Mutating a nanobody against a bacterial integrase

The target is the bacterial integrase protein Int, or possibly one domain of it: MQFLMIISHDDSFRPTESLIENIHAWIVGMEQKGIRVYGNPLQPASDAVTVRIRNGEENIATGPFSDSKEQMCGYELIECKDLDEAVRLASKHPMAEAATIEVRPVWAQLAK

The starting binder is a nanobody, numbered sequentially along its chain: EVQLVESGGGLVQAGGSLRLSCVASGIKVKGRNLAWYRQPPGNERDWVATIMPQGTYYADSVKGRFTVSRDNAKNTLYLQMNSLEPEDTATYYCWDMGNSIWGQGTLVTVSS

This is the structural model for those sequences.
């Protein structure tokens, strides 16, 4: 089953060299186990553009759609057995302590 | 597909300098999280340095001596290594965090 790790932090977040090294270690370890499919950091939420269509009208706004204190800064797509395993794997990611990780199950898709 | 090719390794005297290059294809180096790792003979790969859009980060063992940079026009990542020590002897690899793709490596030998 695939799970999306949605990684978010607030404005107080300051990465250290230790945090960077530990994130890299998690990524390399998950790749070696065939668990990590891919992932990327994102640009700041201030670089986002929010797009909505309402009653045929475009509503395009600078910034993220949410006014949450925590904004998405990256994601990881993982393949593992079940949600319990995905949560355990996410709990070992350094951003679980330094910030916040949401684990969201992905619907299975057929190959084209 | 995505490929990373390191070069610039060689034999150098302690106290000397080298600049390593990592030429990317299939991705642009601009705006990406890219890293240097090294594998000393008979040992595991150790993190050396990371370049991100928001900054550069270094392992304690190389901080102040090594500098990571990128040239977007040449689609190339660099590692400038100064004040080399015999302990810096290793195969050096560049790594693309998003795709978890490694280069083939370039050997650096520092003689005492």
């Amino acid at each position: 089953m695939q799970f999306l790790m949605i990684i978010s932090h607030d404005d107080s977040f300051r990465p250290t060299e230790s945090l960077i090294e530990n994130i890299h270690a998690w990524i390399v370890g998950m790749e070696q186990k065939g668990i990590r499919v891919y992932g990327n950091p994102l640009q700041p939420a201030s670089d986002a553009v929010t797009v909505r269509i309402r009653n045929g009208e475009e509503n395009i706004a600078t910034g993220p759609f949410s006014d949450s204190k925590e904004q998405m800064c990256g994601y990881e797509l993982i393949e593992c057995k079940d949600l319990d395993e995905a949560v355990r794997l996410a709990s070992k990611h350094p951003m679980a302590e330094a910030a916040t990780i949401e684990v969201r199950p992905v619907w299975a898709q057929l190959a084209k | 597909e995505v490929q990373l090719v390191e070069s610039g390794g060689g034999l150098v005297q302690a106290g000397g300098s080298l600049r390593l290059s990592c030429v990317a294809s299939g991705i642009k180096v601009k705006g990406r999280n890219l890293a240097w790792y090294r594998q000393p003979p008979g040992n595991e790969r150790d993190w050396v340095a990371t370049i991100m859009p928001q900054g550069t980060y270094y392992a304690d063992s190389v901080k102040g001596r090594f500098t990571v940079s990128r040239d977007n026009a040449k689609n190339t990542l660099y590692l400038q290594m100064n004040s080399l020590e015999p302990e810096d002897t290793a195969t050096y690899y560049c790594w693309d965090m998003g795709n978890s793709i490694w280069g083939q490596g370039t050997l650096v030998t520092v003689s005492s």

All structures and binding effects here are model predictions, and experiments might show something different.

The first step mutates the binder's Tyr57, which lies in CDR2 against the target's Glu17 and Ile20. Does Tyr57Phe make the association less stable? No, predicted stability is about the same. Phenylalanine keeps both contacts and adds the target's Pro15, while the binder's Trp102 leaves the target's Val28. The hydroxyl seems dispensable, and the starting design remains the baseline.

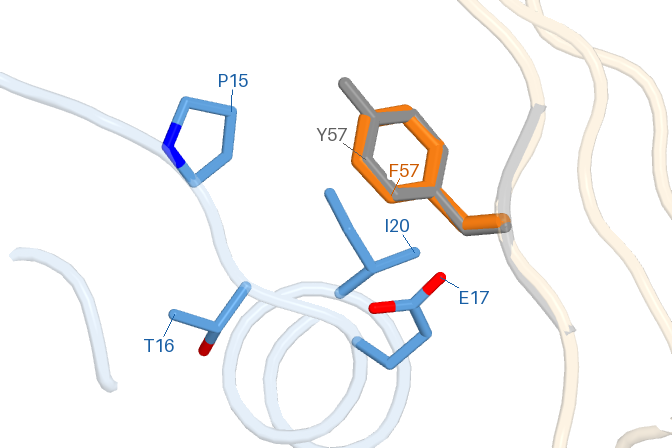
Tyr57Phe beside the target's Pro15, Glu17 and Ile20, with the old side chain gray, the new one orange and target residues blue. Only one of the repeated predictions is pictured each time, with dashes for its possible hydrogen bonds; only those that persist from model to model count as bonds in the text.

Asn99, in CDR3, only grazes the target's Arg36. Would Asn99Arg strengthen the binder's grip? No, predicted binding stays roughly where it was. The arginine rests on the target's Tyr38 and the binder's Met97 picks up the target's His24, but the mutation is not kept.

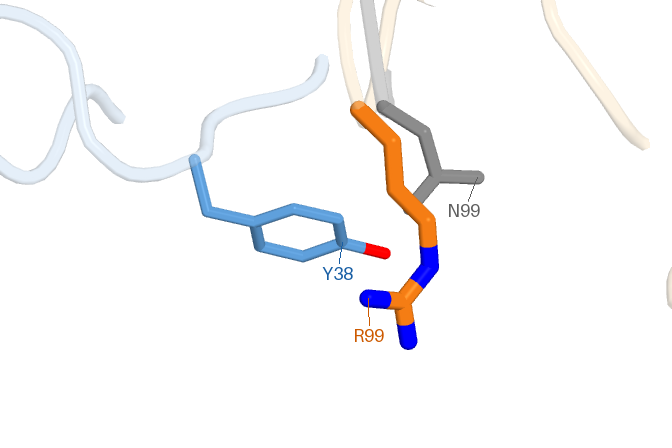
Asn99Arg beside the target's Tyr38.

Next door, Gly98 hydrogen-bonds through its backbone to the target's Arg36. Gain, loss or no change from Gly98Arg? A large predicted loss, with no reliable bound arrangement. A long, positive side chain may be hard to accommodate so near that target arginine.

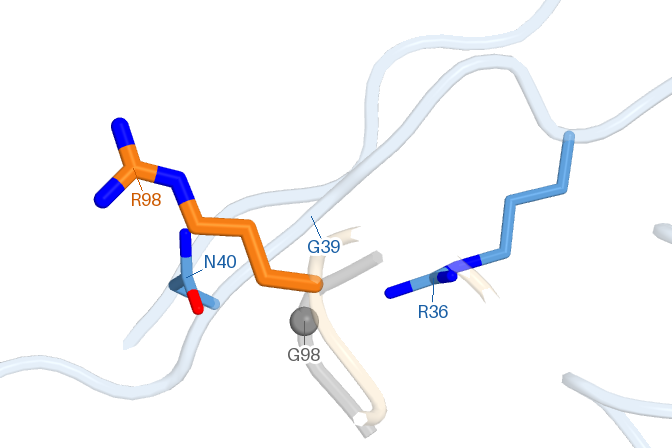
Gly98Arg with the target's Arg36, Gly39 and Asn40.

Would ordering Gly98Ser, at that same backbone contact, give me a better binder? Yes, a better one is predicted. Serine keeps the bond to the target's Arg36, touches Tyr38 and hydrogen-bonds to Asn40. A small polar side chain probably reaches a partner that glycine cannot. This becomes the baseline.

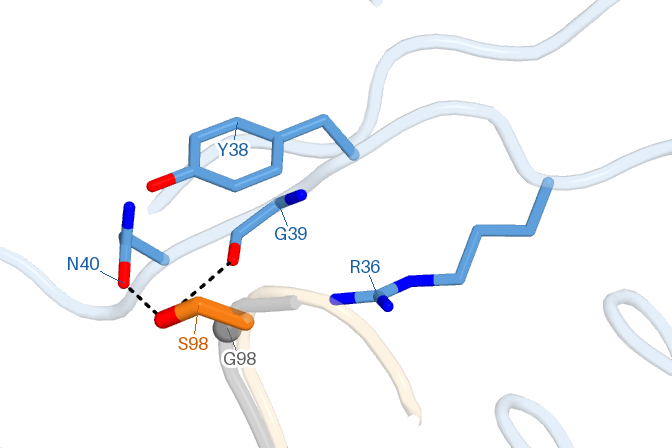
Gly98Ser with the target's Arg36, Tyr38, Gly39 and Asn40.

With Ser98 in place, the binder's Tyr57 still lies on the target's Glu17 and Ile20. Does Tyr57Phe now loosen the association? No, computed stability is about the same. The ring again adds the target's Pro15 to no clear benefit, and tyrosine stays.

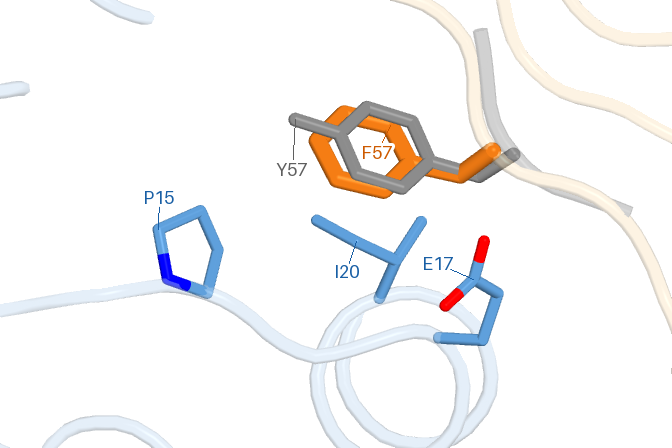
Tyr57Phe with the target's Pro15, Glu17 and Ile20.

Gly31, in CDR1, has no lasting contact with the target. Would Gly31Glu tighten the hold? No, it weakens the predicted grip. The glutamate makes no steady contact either, while the binder's framework Trp47 loses the target's Glu17. The cause is unclear, though the loop may depend on glycine's flexibility.

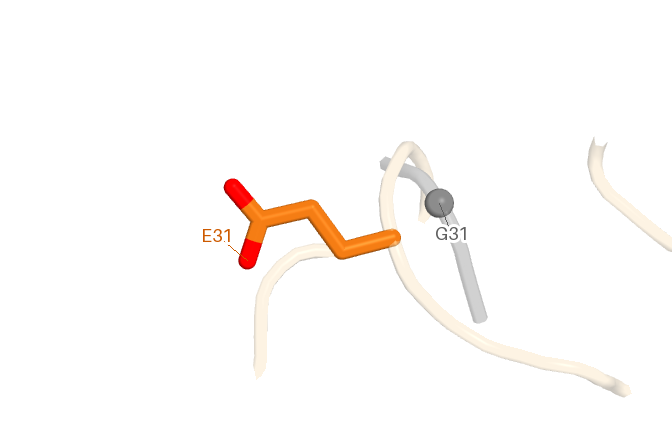
Gly31Glu, with no target residue close enough to draw.

Lys28, also in CDR1, likewise stays clear of the target. Gain, loss or no change from Lys28Leu? No predicted change. Leucine finds no partner either, which probably explains why losing the charge matters little. The baseline stands.

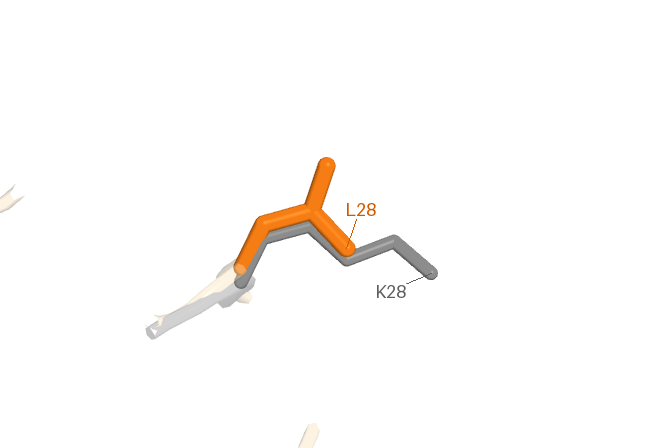
Lys28Leu, with no target residue near enough to show.

Further along CDR1, Asn33 sits against the target's Pro41. Would Asn33Val give me a better binder than the baseline? Yes, the model expects a better binder. Valine keeps that contact, although the binder's Tyr58 loses its backbone hydrogen bond to the target's Glu17. A nonpolar side chain plausibly suits proline's hydrocarbon ring better than an amide does. Val33 joins Ser98 in the baseline.

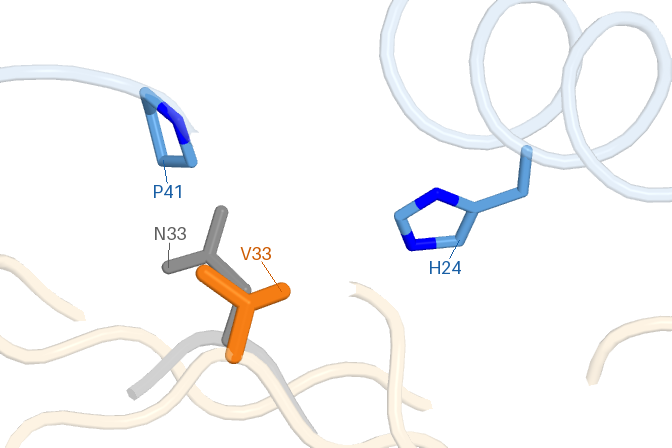
Asn33Val with the target's His24 and Pro41.

In this baseline, Tyr57 continues to cover the target's Glu17 and Ile20. Is the complex less stable with Tyr57Phe? No, it is predicted to be about as stable. Phenylalanine once more holds both and reaches Pro15, and it is again set aside.

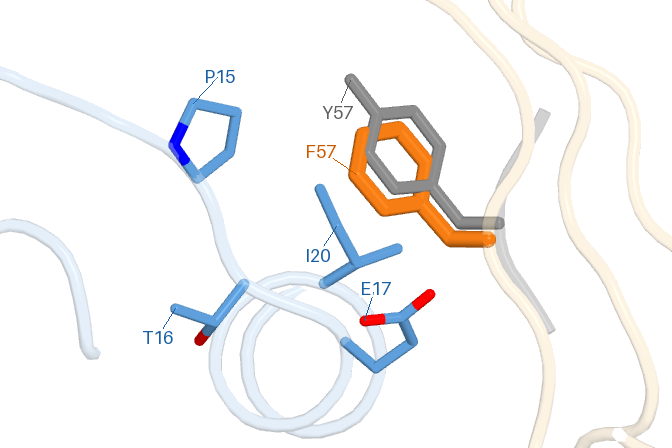
Tyr57Phe next to the target's Pro15, Thr16, Glu17 and Ile20.

Would Tyr57Thr, putting a small hydroxyl-bearing residue over the same two target residues, strengthen the grip? No, predicted binding is far weaker, and the model cannot place the binder with confidence. Since phenylalanine is tolerated, the broad aromatic ring is probably what counts here.

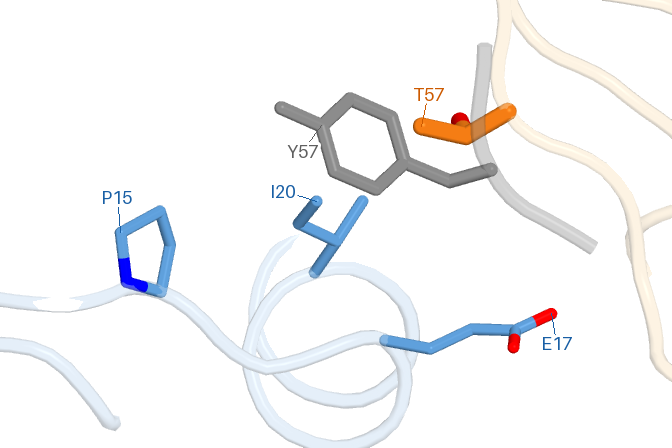
Tyr57Thr with the target's Pro15, Glu17 and Ile20.

Arg32, in CDR1, just brushes the target's Tyr38. Gain, loss or no change from Arg32Lys? No change in computed binding. Lysine keeps the charge but has no steady contact, suggesting that the light touch was worth little. Arginine stays.

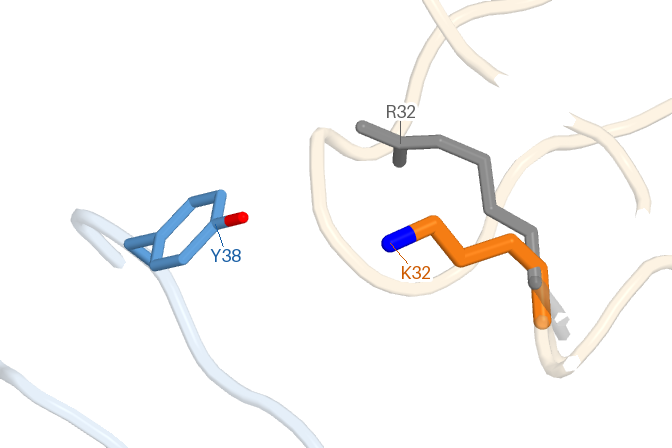
Arg32Lys beside the target's Tyr38.

In CDR3, Met97 lies against the target's Ile27, Asn40 and Pro41 and bonds through its backbone to Arg36, while the binder's Asn99 now rests on the target's Tyr38. Would ordering Met97Tyr + Asn99Arg get me a better binder? Yes, the prediction improves, and the pair enters the baseline. Tyr97 keeps methionine's contacts, adds the target's His24 and Gly39, and hydrogen-bonds to Glu76. Arg99 only skims the target's Glu31 and Arg36 through Tyr38, and the binder's Ser98 comes off Tyr38. Tyrosine may fill the site more fully, and Asn99Arg was neutral earlier, but Met97Tyr is not tested alone, so the credit belongs to the pair.

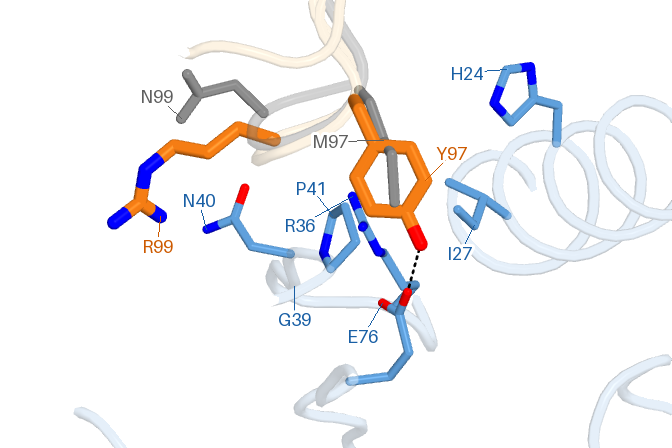
Met97Tyr + Asn99Arg with target residues including His24, Ile27, Pro41 and Glu76.

Tyr97 now has that broad set of contacts, and the binder's Ser98 hydrogen-bonds to the target's Arg36, Gly39 and Asn40. Does Tyr97Leu + Ser98Glu destabilize the association? No, predicted stability is about the same. Leucine retains only the target's Ile27 and the backbone bond to Arg36. Glutamate keeps all of serine's bonds and also leans on the target's Tyr38 and Asn40. One mutation may offset the other, and position 98 evidently has room for more than serine. The baseline is unchanged.

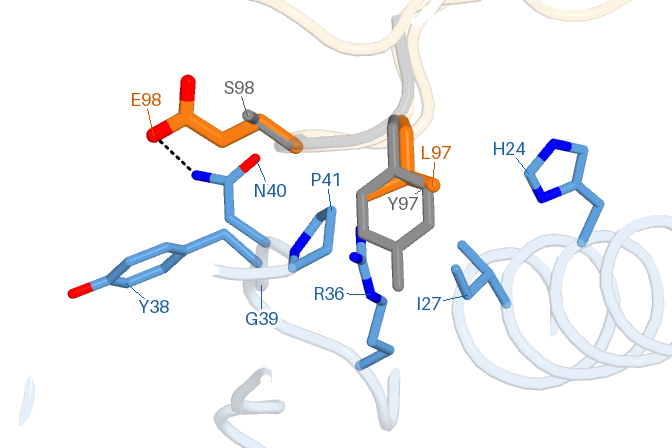
Tyr97Leu + Ser98Glu with target residues including Ile27, Arg36, Tyr38 and Asn40.

Ser100, in CDR3, sits against the target's Glu31. Would Ser100Gly firm up the grip? No, modelled binding stays roughly level. Glycine hydrogen-bonds to that glutamate through its backbone, perhaps making up for the missing side chain. Serine is retained.

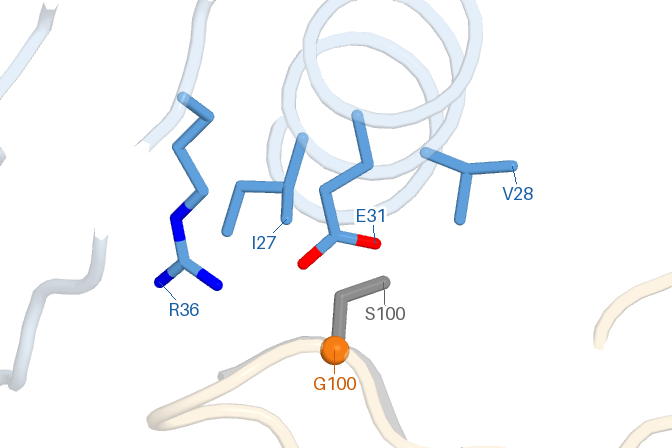
Ser100Gly with the target's Ile27, Val28, Glu31 and Arg36.

Met52, in CDR2, touched the target's Ile20 at the start but has no steady contact in the baseline. Gain, loss or no change from Met52Lys? A large predicted loss, with no dependable placement on the target. The baseline's contacts don't explain this, though a charge may be unwelcome near the nonpolar Ile20.

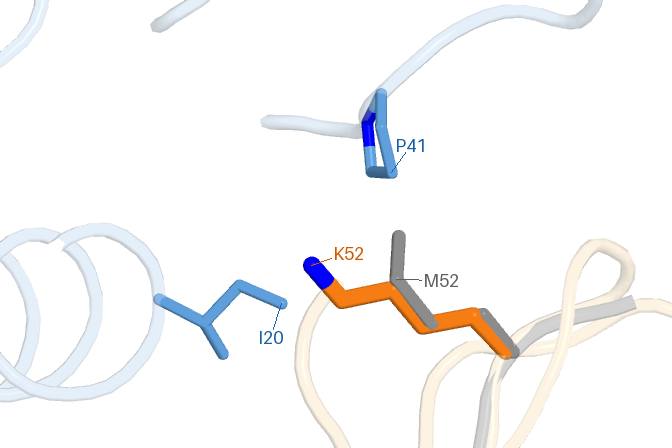
Met52Lys laid onto the earlier design's pose, with the target's Ile20 and Pro41.

Back at Ser100 and its contact with the target's Glu31, would ordering Ser100Asp give me a better binder? No, a far worse one is predicted. Aspartate still touches the glutamate, bringing two negative charges together. Repulsion is the likely cause, since uncharged serine and glycine both fit.

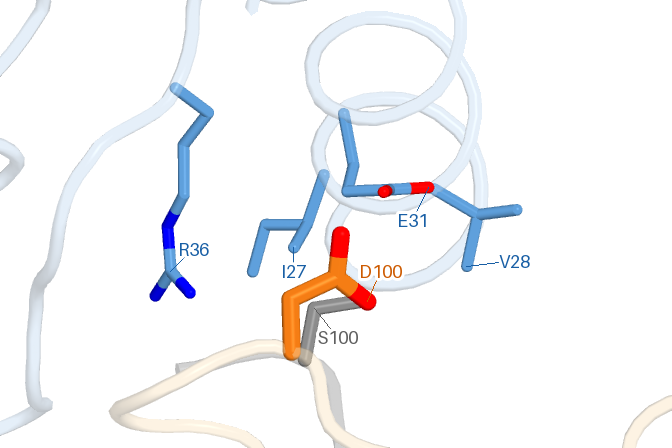
Ser100Asp with the target's Ile27, Val28, Glu31 and Arg36.

The best design carries Asn33Val + Met97Tyr + Gly98Ser + Asn99Arg and is predicted to bind far better than the start, with a confidently modelled interface: EVQLVESGGGLVQAGGSLRLSCVASGIKVKGRVLAWYRQPPGNERDWVATIMPQGTYYADSVKGRFTVSRDNAKNTLYLQMNSLEPEDTATYYCWDYSRSIWGQGTLVTVSS

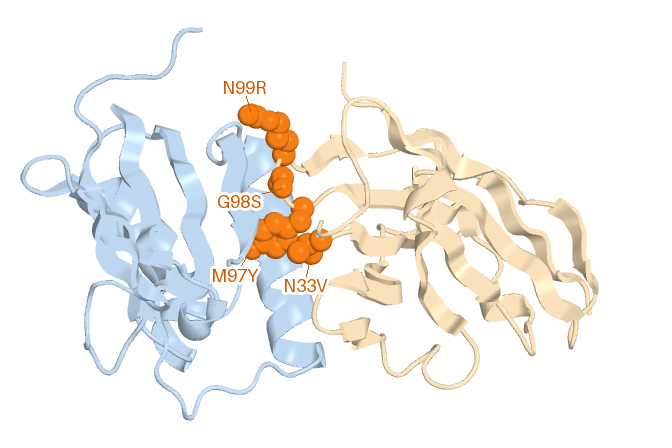
The final complex, with the target pale blue, the binder pale orange and the mutated side chains as orange spheres.

Against this target, the predictions favor aromatic cover along the helix from Glu17 to Glu31. The binder's position 57 wants tyrosine or phenylalanine over the target's Glu17 and Ile20. Its Trp47, Trp95 and Trp102, all untested, cover the target's Glu17, Glu21, His24, Ile27 and Val28. Also untested are the binder's Thr50, hydrogen-bonded to the target's His24, and its Tyr58 and Lys63, which meet the target's Glu17 with a backbone bond, now restored, and a salt bridge.

Along the target's stretch from Arg36 to Pro41, the predictions favor a small nonpolar residue at binder position 33, a hydrogen-bonding one such as serine at 98, and a large hydrophobic one at 97, where tyrosine, paired with Arg99, also reaches the target's Glu76. Binder position 100 does well small and uncharged. They argue against threonine at 57, arginine at 98, lysine at 52, aspartate at 100 and, less strongly, glutamate in place of the binder's Gly31.